# Interface chemistry of a minibinder for a methyltransferase DNA-binding domain

The target surface covered by the binder is a patchwork of short helices and loops, where exposed backbone and small side chains lie among arginines and glutamates. It belongs to the DNA-binding domain of 6-O-methylguanine DNA methyltransferase from Actinomycetes. All structures and binding outcomes here come from computational prediction, not measurement.

Target sequence: MGDHRRVRDVAEDYVEAVLDLVAQIPPGRASTYGVIAEAARERTGRGSARTVGRVMALYGSDVPWWRVVTASGAAAERVAGRALEALRAEGVPLTAHDPPRVDLREAGWEPGEETEPAQM

Starting binder sequence: PPPPEALFHSWKDFRELVREDIRNFVRRIRRRIGSLSPEEIRRKIRDFIRDVLDDIEDHLIEQLELAAQ

Computed backbone of the complex, before any changes:
């Protein structure tokens, strides 16, 4: 009787947290699976880069999935061409690697950053 | 719009995600090292390893299912 957490409830909350966090990444910026995972963990108590990847694979079609890269700035291999095309279209700085990687020092974004450039 | 299944990660991508998770796990433990007992630390390490192994199993099944398509 004291278990107020159900597996389904935690899973729903986590999926929603991940998709919401990814949806917040501004155009022209990128984040990493691990950064999203830590923010999801703050909201839900659980999270990993691996499970962020899985949530995106299963449910990520309606969020800007191309803005999430590995810690080295690499887009997922299976979608790298499409992801890099979208990132270039948004003006995300890319490195000279082959294939190109996101320059996370310049374009990296974390949930909770101020995303409004104008003062109030 | 690309299909969601296209975001299933290769083993190379998955390995990078595991490295990211290890780094974040170690960082979380280090922030609490003074407040955790050795038993709590060992339990957290075991739980982390179990979670990674479960995810490897799931990832392998998914890769095999994709190859069967």
């Amino acid at each position: 009787m004291g278990d107020h957490r159900r597996v389904r409830d935690v899973a729903e909350d986590y999926v929603e947290a991940v998709l919401d966090l990814v949806a917040q990444i501004p155009p022209g910026r990128a984040s990493t699976y691990g950064v999203i995972a830590e923010a999801a963990r703050e909201r839900t108590g659980r999270g990993s880069a691996r499970t962020v990847g899985r949530v995106m694979a299963l449910y990520g079609s309606d969020v800007p999935w191309w803005r999430v890269v590995t810690a080295s700035g690499a887009a997922a291999e299976r979608v790298a061409g499409r992801a890099l095309e979208a990132l270039r279209a948004e003006g995300v700085p890319l490195t000279a690697h082959d294939p190109p990687r996101v320059d996370l020092r310049e374009a990296g974004w974390e949930p909770g950053e101020e995303t409004e450039p104008a003062q109030m | 719009p690309p299909p969601p299944e296209a975001l299933f990660h290769s083993w190379k991508d998955f390995r990078e995600l595991v490295r990211e998770d290890i780094r974040n796990f170690v960082r979380r433990i280090r922030r609490r090292i003074g407040s955790l007992s050795p038993e709590e630390i060992r339990r957290k390490i075991r739980d982390f390893i179990r979670d990674v192994l479960d995810d490897i199993e799931d990832h392998l099944i998914e890769q095999l299912e994709l190859a069967a398509q």

The 69-residue binder has an N-terminal loop followed by two helices. The loop runs past target A57, W65 and V79, the first helix crosses target Y33, G34 and R50, and the second reaches target R50, R54 and R78. Each candidate carries mutations in the binder and is built from, and compared with, the current lead, meaning the best design so far.

## The helical face

The affinity of candidate L17->M/D58->Q/E62->D is estimated to be higher than that of the starting design. In the first helix, binder M17 rests against target Y33, A49 and R50, as leucine does. In the second, binder Q58 lies against target R54, which aspartate only grazes, and binder D62 preserves the salt bridge to that arginine. Flexible methionine and longer glutamine may fit more closely, but their contributions cannot be separated. All three mutations are carried forward.

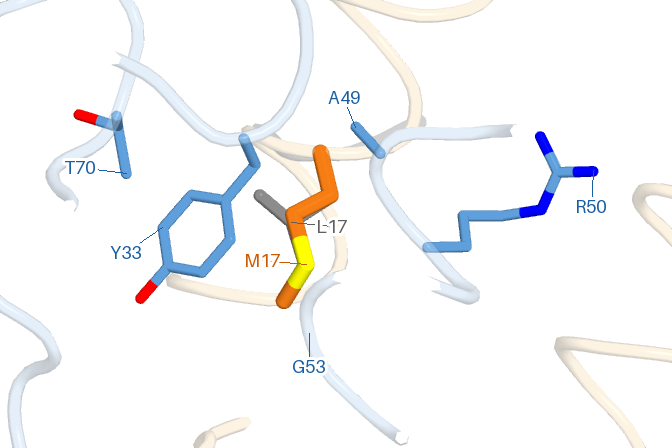
Binder L17->M is shown with the old side chain in gray, the new one in orange, and target residues including Y33, A49 and R50 in blue. In every panel, a dashed line is a polar contact in that particular model; some don't hold up in repeat predictions, and the text doesn't count them.

Predicted binding is examined for P2->A/E20->D/L66->K, and the result is a large loss relative to the current lead. Binder E20, in the first helix, hydrogen bonds to target T32 and the backbone of target G34, whereas D20 retains only a contact with target A71. Binder positions 2 and 66 have little contact to lose. The binder shifts, and its H9 leaves target Y33 and G53. The missing hydrogen bonds may contribute, although they could be either a cause or a consequence of the shift.

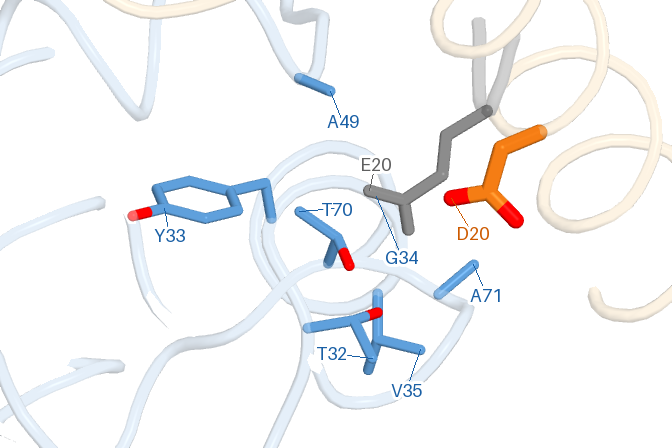
Binder E20->D is shown beside target T32, G34 and A71.

## The N-terminal loop and the end of the second helix

Modelled affinity following P3->L/L7->F/F8->V/L66->Y turns out higher. Binder L3 extends proline's contact with target S61 to target G60 and W65. Binder F7 settles against target A57, R78 and V79, where leucine makes only glancing contact. Binder V8 gives up phenylalanine's packing against target M56, A57 and V79, but its backbone hydrogen bonds to target R78, which binder Y66 also meets from the second helix.

Binder P1 and P4 gain contacts with target W65 and R82, respectively, and binder H9 moves its hydrogen bond from target Y33 to the backbone of target G53. Redistributing hydrophobic bulk plausibly seats the whole loop better. This candidate becomes the current lead, with all four mutations retained.

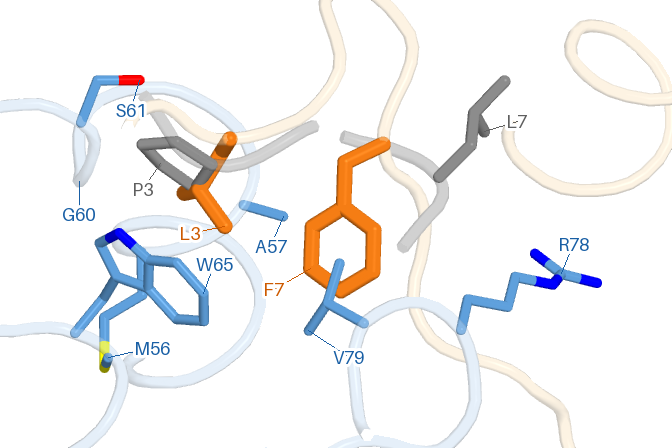
Binder P3->L/L7->F is shown with target A57, G60, S61, W65, R78 and V79.

Against the current lead, L3->P/V8->F/Q58->N loses heavily on predicted affinity. Restoring the two original loop residues leaves binder P3 just brushing the target and removes the backbone hydrogen bond from binder position 8 to target R78. The shorter binder N58 scarcely reaches target R54. Binder P1 also loses its bond to target W65, and binder P2 and P4 lose contacts with target R82, suggesting that the loop binds as a unit. The lead is unchanged.

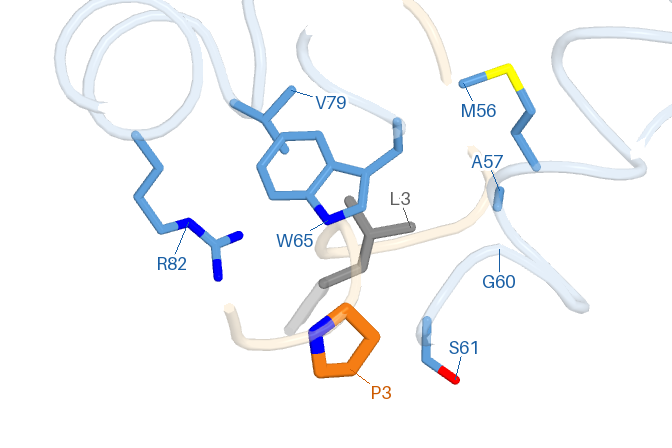
Binder L3->P is shown near target G60, S61, W65 and R82.

## The center of the interface and its flanks

Candidate M17->K/N24->I/D55->R/Y66->D is annotated as strongly affinity-lowering in the prediction. No reliable binding arrangement emerges, so only the lead's contacts can be interpreted. There, binder M17 lies against target R50 and binder D55 forms a salt bridge with it, so positive charges at both positions could repel that arginine. Isoleucine also lacks the polar side chain of binder N24, which hydrogen bonds to the backbone of target G34.

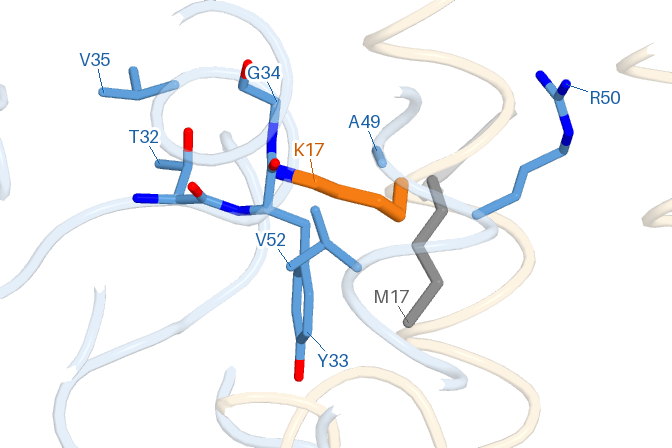
Binder M17->K, superimposed on the lead's pose, is shown with target Y33, A49 and R50.

S10->H/N24->A/Y66->D appears to impair modelled binding severely. Binder H10 loses serine's hydrogen bond to target E77, binder A24 touches target G34 without asparagine's hydrogen bond, and binder D66 has none of tyrosine's contact with target R78. The binder shifts and loses contacts at its N-terminal tip. Weakening several separate anchors together probably accounts for the decline.

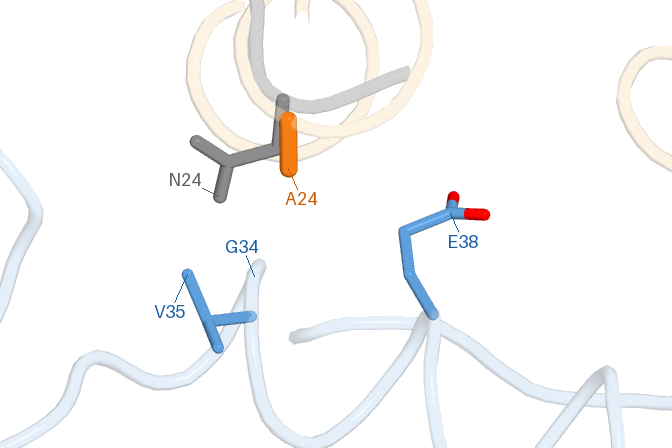
Binder N24->A is shown near target G34, V35 and E38, with the lead superimposed on the new pose.

The affinity of P4->S/E16->T/M17->R/V52->Y is estimated to be far below that of the current lead. Its placement is too uncertain to assign new contacts. In the lead, binder P4 touches target V79 and R82, binder E16 touches target T70, and binder M17 and V52 both adjoin target R50. An arginine and a bulky tyrosine there might repel and crowd that target side chain.

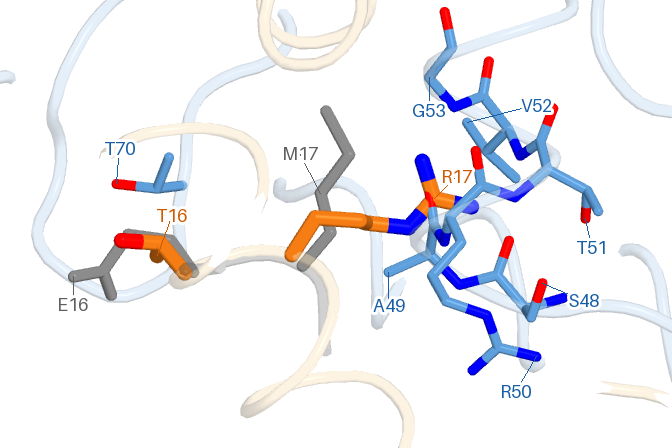
Binder M17->R/E16->T, superimposed on the lead's pose, is shown with target A49, R50, G53 and T70.

For F14->Y/M17->R/Q58->F/Q63->K, examination of predicted binding gives a large loss. The complex again has no dependable geometry. The mutations alter two neighbors of target R50, binder F14 and M17, along with the binder glutamines that touch target R54 and hydrogen bond to target R78. A positive residue at binder position 17 is a recurring suspect, though the accompanying mutations prevent a firm assignment.

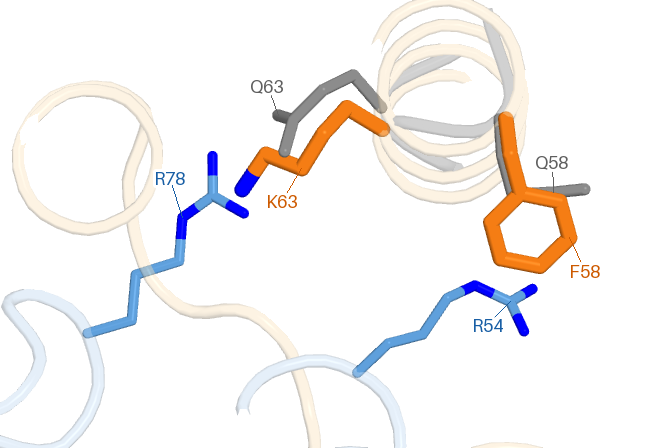
Binder Q58->F/Q63->K, superimposed on the lead's pose, is shown with target R54 and R78.

## The acidic pair in the first helix

Computed affinity following L3->A/K12->L/E20->K/D21->E turns out much lower, and the binder cannot be placed with confidence. In the lead, binder D21 hydrogen bonds to the backbone of target A49 and R50 and forms a salt bridge with the latter. Binder E20 and D21 each sit near the start of a target helix, where exposed backbone NH groups generally favor carboxylates. Reversing one charge and lengthening the other side chain could disrupt both sites, while alanine offers less packing surface than binder L3.

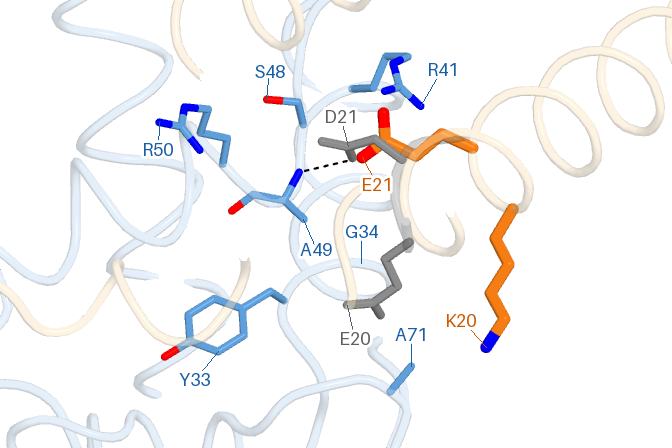
Binder D21->E/E20->K is shown with target G34, S48, A49, R50 and A71.

Against the current lead, F7->Q/D21->E/Q63->I loses by a wide margin on modelled affinity. The binder adopts a different pose, in which its E21 still bonds to the backbone of target A49 but no longer engages target R50. Binder Q7 and I63 make no lasting contact, forfeiting the aromatic packing and a hydrogen bond to target R78. Conserving charge at binder position 21 seems insufficient, perhaps because the extra methylene misplaces the carboxylate.

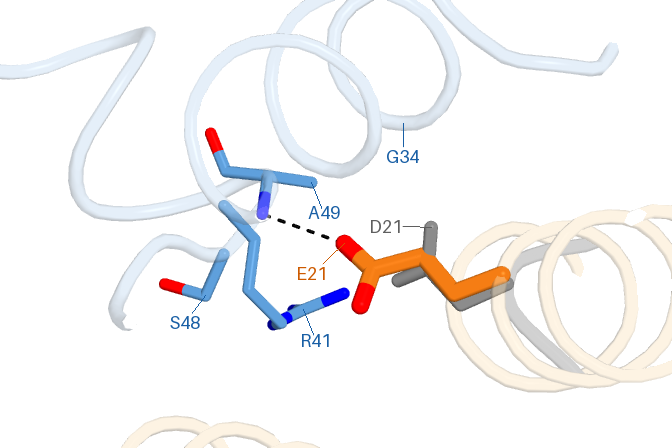
Binder D21->E is shown near target G34, R41, S48 and A49, with the lead superimposed on the new pose.

Candidate S10->W/E20->Q/V52->Q is classed by prediction as sharply affinity-lowering. No trustworthy pose is available to explain why. Tryptophan may fit poorly where binder S10 bonds to target E77, and glutamine removes the charge that binder E20 presents to target T32 and G34. Binder V52, a nonpolar neighbor of target R50, also becomes polar.

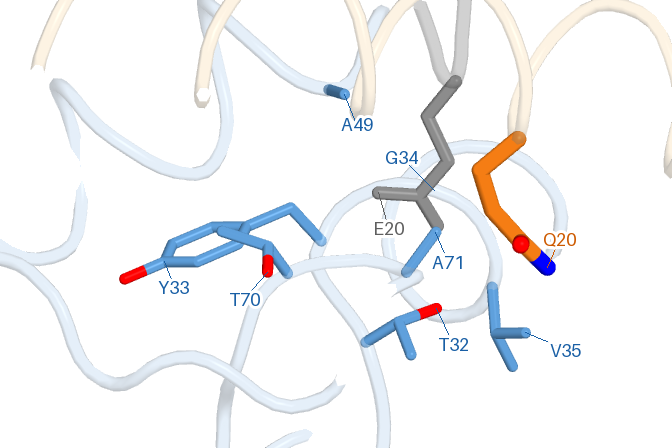
Binder E20->Q is shown beside target T32, Y33, G34 and A71.

H9->F/D21->N/R28->D/Q58->W appears to weaken predicted binding greatly. In a shifted pose, binder F9 still touches target Y33 but lacks histidine's bond to the backbone of target G53, and binder W58 meets target R6 and R50 instead of R54. Neutral binder N21 loses aspartate's hydrogen bonds and salt bridge. Binder D28 exchanges a salt bridge with target E38 for proximity to the like-charged target E42. The new aromatic contacts apparently cannot offset these polar losses.

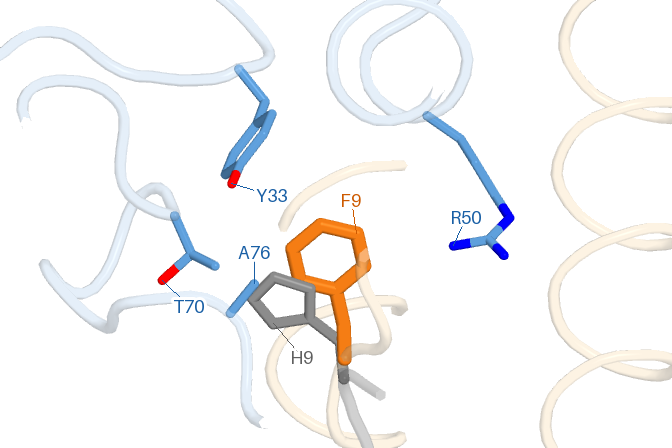
Binder H9->F is shown near target Y33, R50, T70 and A76, with the lead superimposed on the new pose.

The affinity of F14->R/E20->A/D21->E is estimated to be much lower than the current lead's, with the binding geometry unresolved. Arginine brings a like charge to where binder F14 rests on target R50, alanine cannot reproduce the side-chain hydrogen bonds of binder E20, and binder D21 is again lengthened. Any of these could contribute.

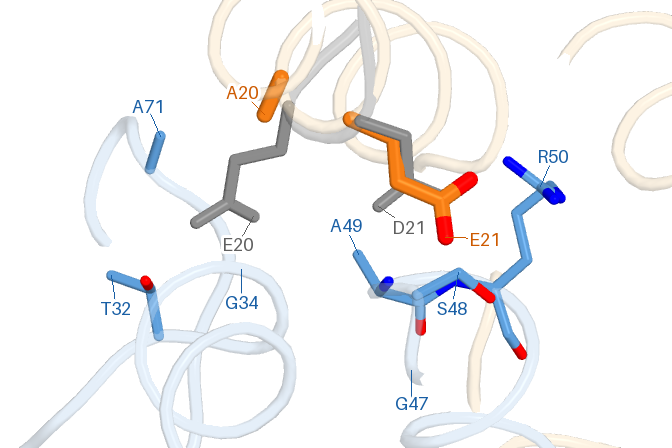
Binder D21->E/E20->A, superimposed on the lead's pose, is shown with target T32, G34, A49 and R50.

## The edges of the interface and their links to the center

When P1->M/R28->M/D51->W is examined for binding, the computed result is a large loss. Binder P1 bonds through its backbone to target W65 and nestles against target W65, W66 and A86, whereas M1 only skims target S61 and R82. Binder M28 loses the salt bridge to target E38, and binder position 51 remains marginal as tryptophan. Binder E16 gains hydrogen bonds to target T70 and S72 in the shifted pose, but these seem not to compensate for releasing both edges.

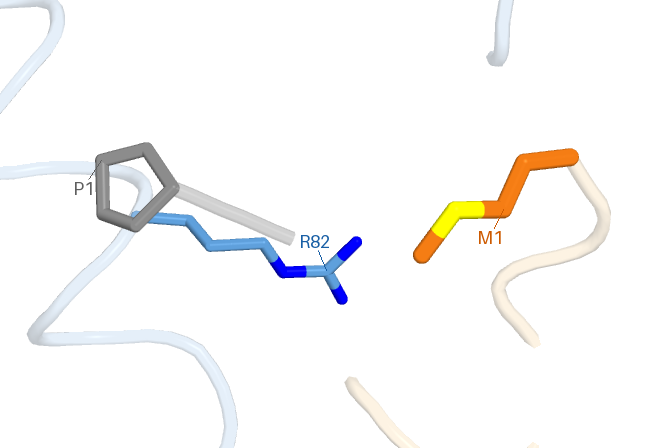
Binder P1->M is shown near target R82, with the lead superimposed on the new pose.

Predicted affinity following V8->W/H9->W/R28->D/D55->Q turns out far lower. Both tryptophans find surfaces to cover: binder W8 meets target A57, A76 and V79, and binder W9 meets target Y33, G53 and A76. However, both positions lose their hydrogen bonds, and binder F7 leaves target A57 and V79, suggesting competition for one patch. Binder D28 and Q55 also lack the salt bridges to target E38 and R50, although binder D62 now pairs with the latter.

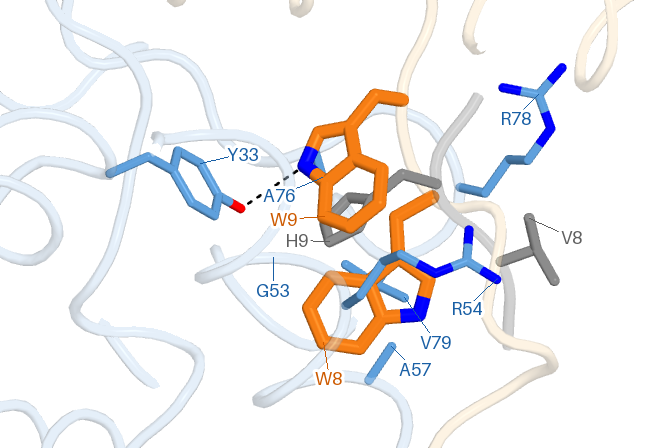
Binder H9->W/V8->W is shown with target Y33, G53, A57, A76 and V79.

Against the current lead, P4->Y/K12->Y/M17->V/E20->D loses substantially on computed affinity. Neither tyrosine holds a contact, and binder V17 touches target Y33, A49 and T70 without methionine's reach to target R50 and G53. Binder D20 keeps glutamate's hydrogen bonds here, so aspartate can satisfy this site. The pose shifts, however, and binder P1 and P2 lose their backbone bonds to the target. The loss may therefore reflect a loosened loop and reduced central packing.

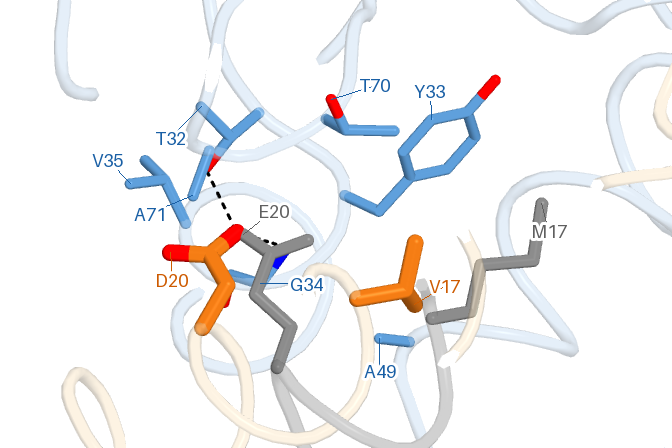
Binder E20->D/M17->V is shown with target T32, Y33, G34, A49 and T70.

Candidate L3->D/E20->Y/Y66->S is annotated as markedly affinity-lowering in the model. Binder D3 abandons leucine's contacts with target G60, S61 and W65, and binder Y20 lies on target G34 and V35 without glutamate's hydrogen bonds. In the shifted pose, target R78 gains a hydrogen bond from binder S66 and a salt bridge from binder E5, but the binder's tip loses contacts. The losses in the loop and first helix probably outweigh these gains, and the lead is retained.

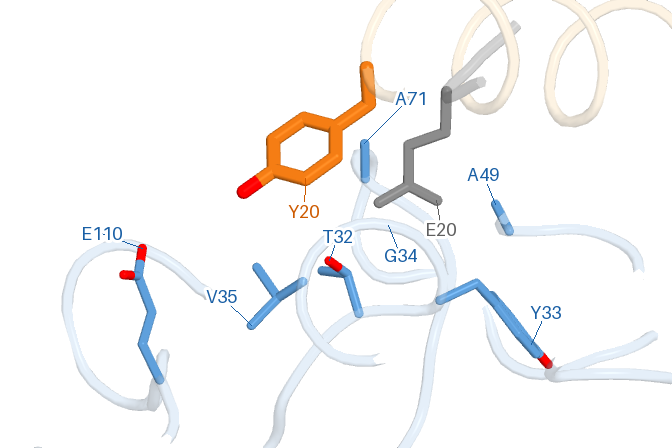
Binder E20->Y is shown beside target T32, G34, V35 and A71.

## The complete interface

The best design overall combines L17->M/D58->Q/E62->D with P3->L/L7->F/F8->V/L66->Y. It is predicted to bind better than the starting design, and its interface is modelled with confidence.

Final binder sequence: PPLPEAFVHSWKDFREMVREDIRNFVRRIRRRIGSLSPEEIRRKIRDFIRDVLDDIEQHLIDQLEYAAQ

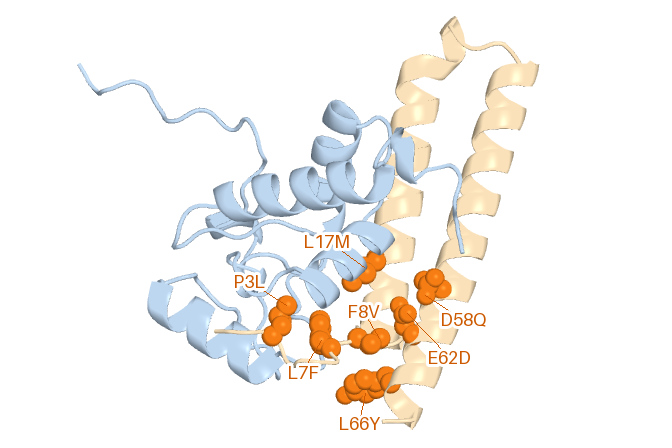
The final complex is shown with the target in pale blue, the binder in pale orange, and side chains that differ from the start as orange spheres.

Because mutations are always tested in groups, preferences at single positions remain inferences. At the center, the predictions favor two precisely placed carboxylates: binder E20 at target T32 and G34, and binder D21 at target A49 and R50. They favor surrounding target R50 with nonpolar binder F14, M17, V18 and V52, together with acidic binder D55. On the flanks, they favor a positive binder R28 opposite target E38, binder Q58 and D62 at target R54, and hydrogen-bonding side chains at binder H9, S10, N24 and Q63.

In the binder's loop, the favored pattern keeps P1, P2 and P4 and combines hydrophobic L3 with aromatic F7 and compact V8, while binder Y66 covers target R78 from the second helix. The predictions disfavor positive charge near target R50, changes in the length or charge of the acidic pair, loss of the salt bridge to target E38, and loop mutations that add bulk at the expense of existing hydrogen bonds.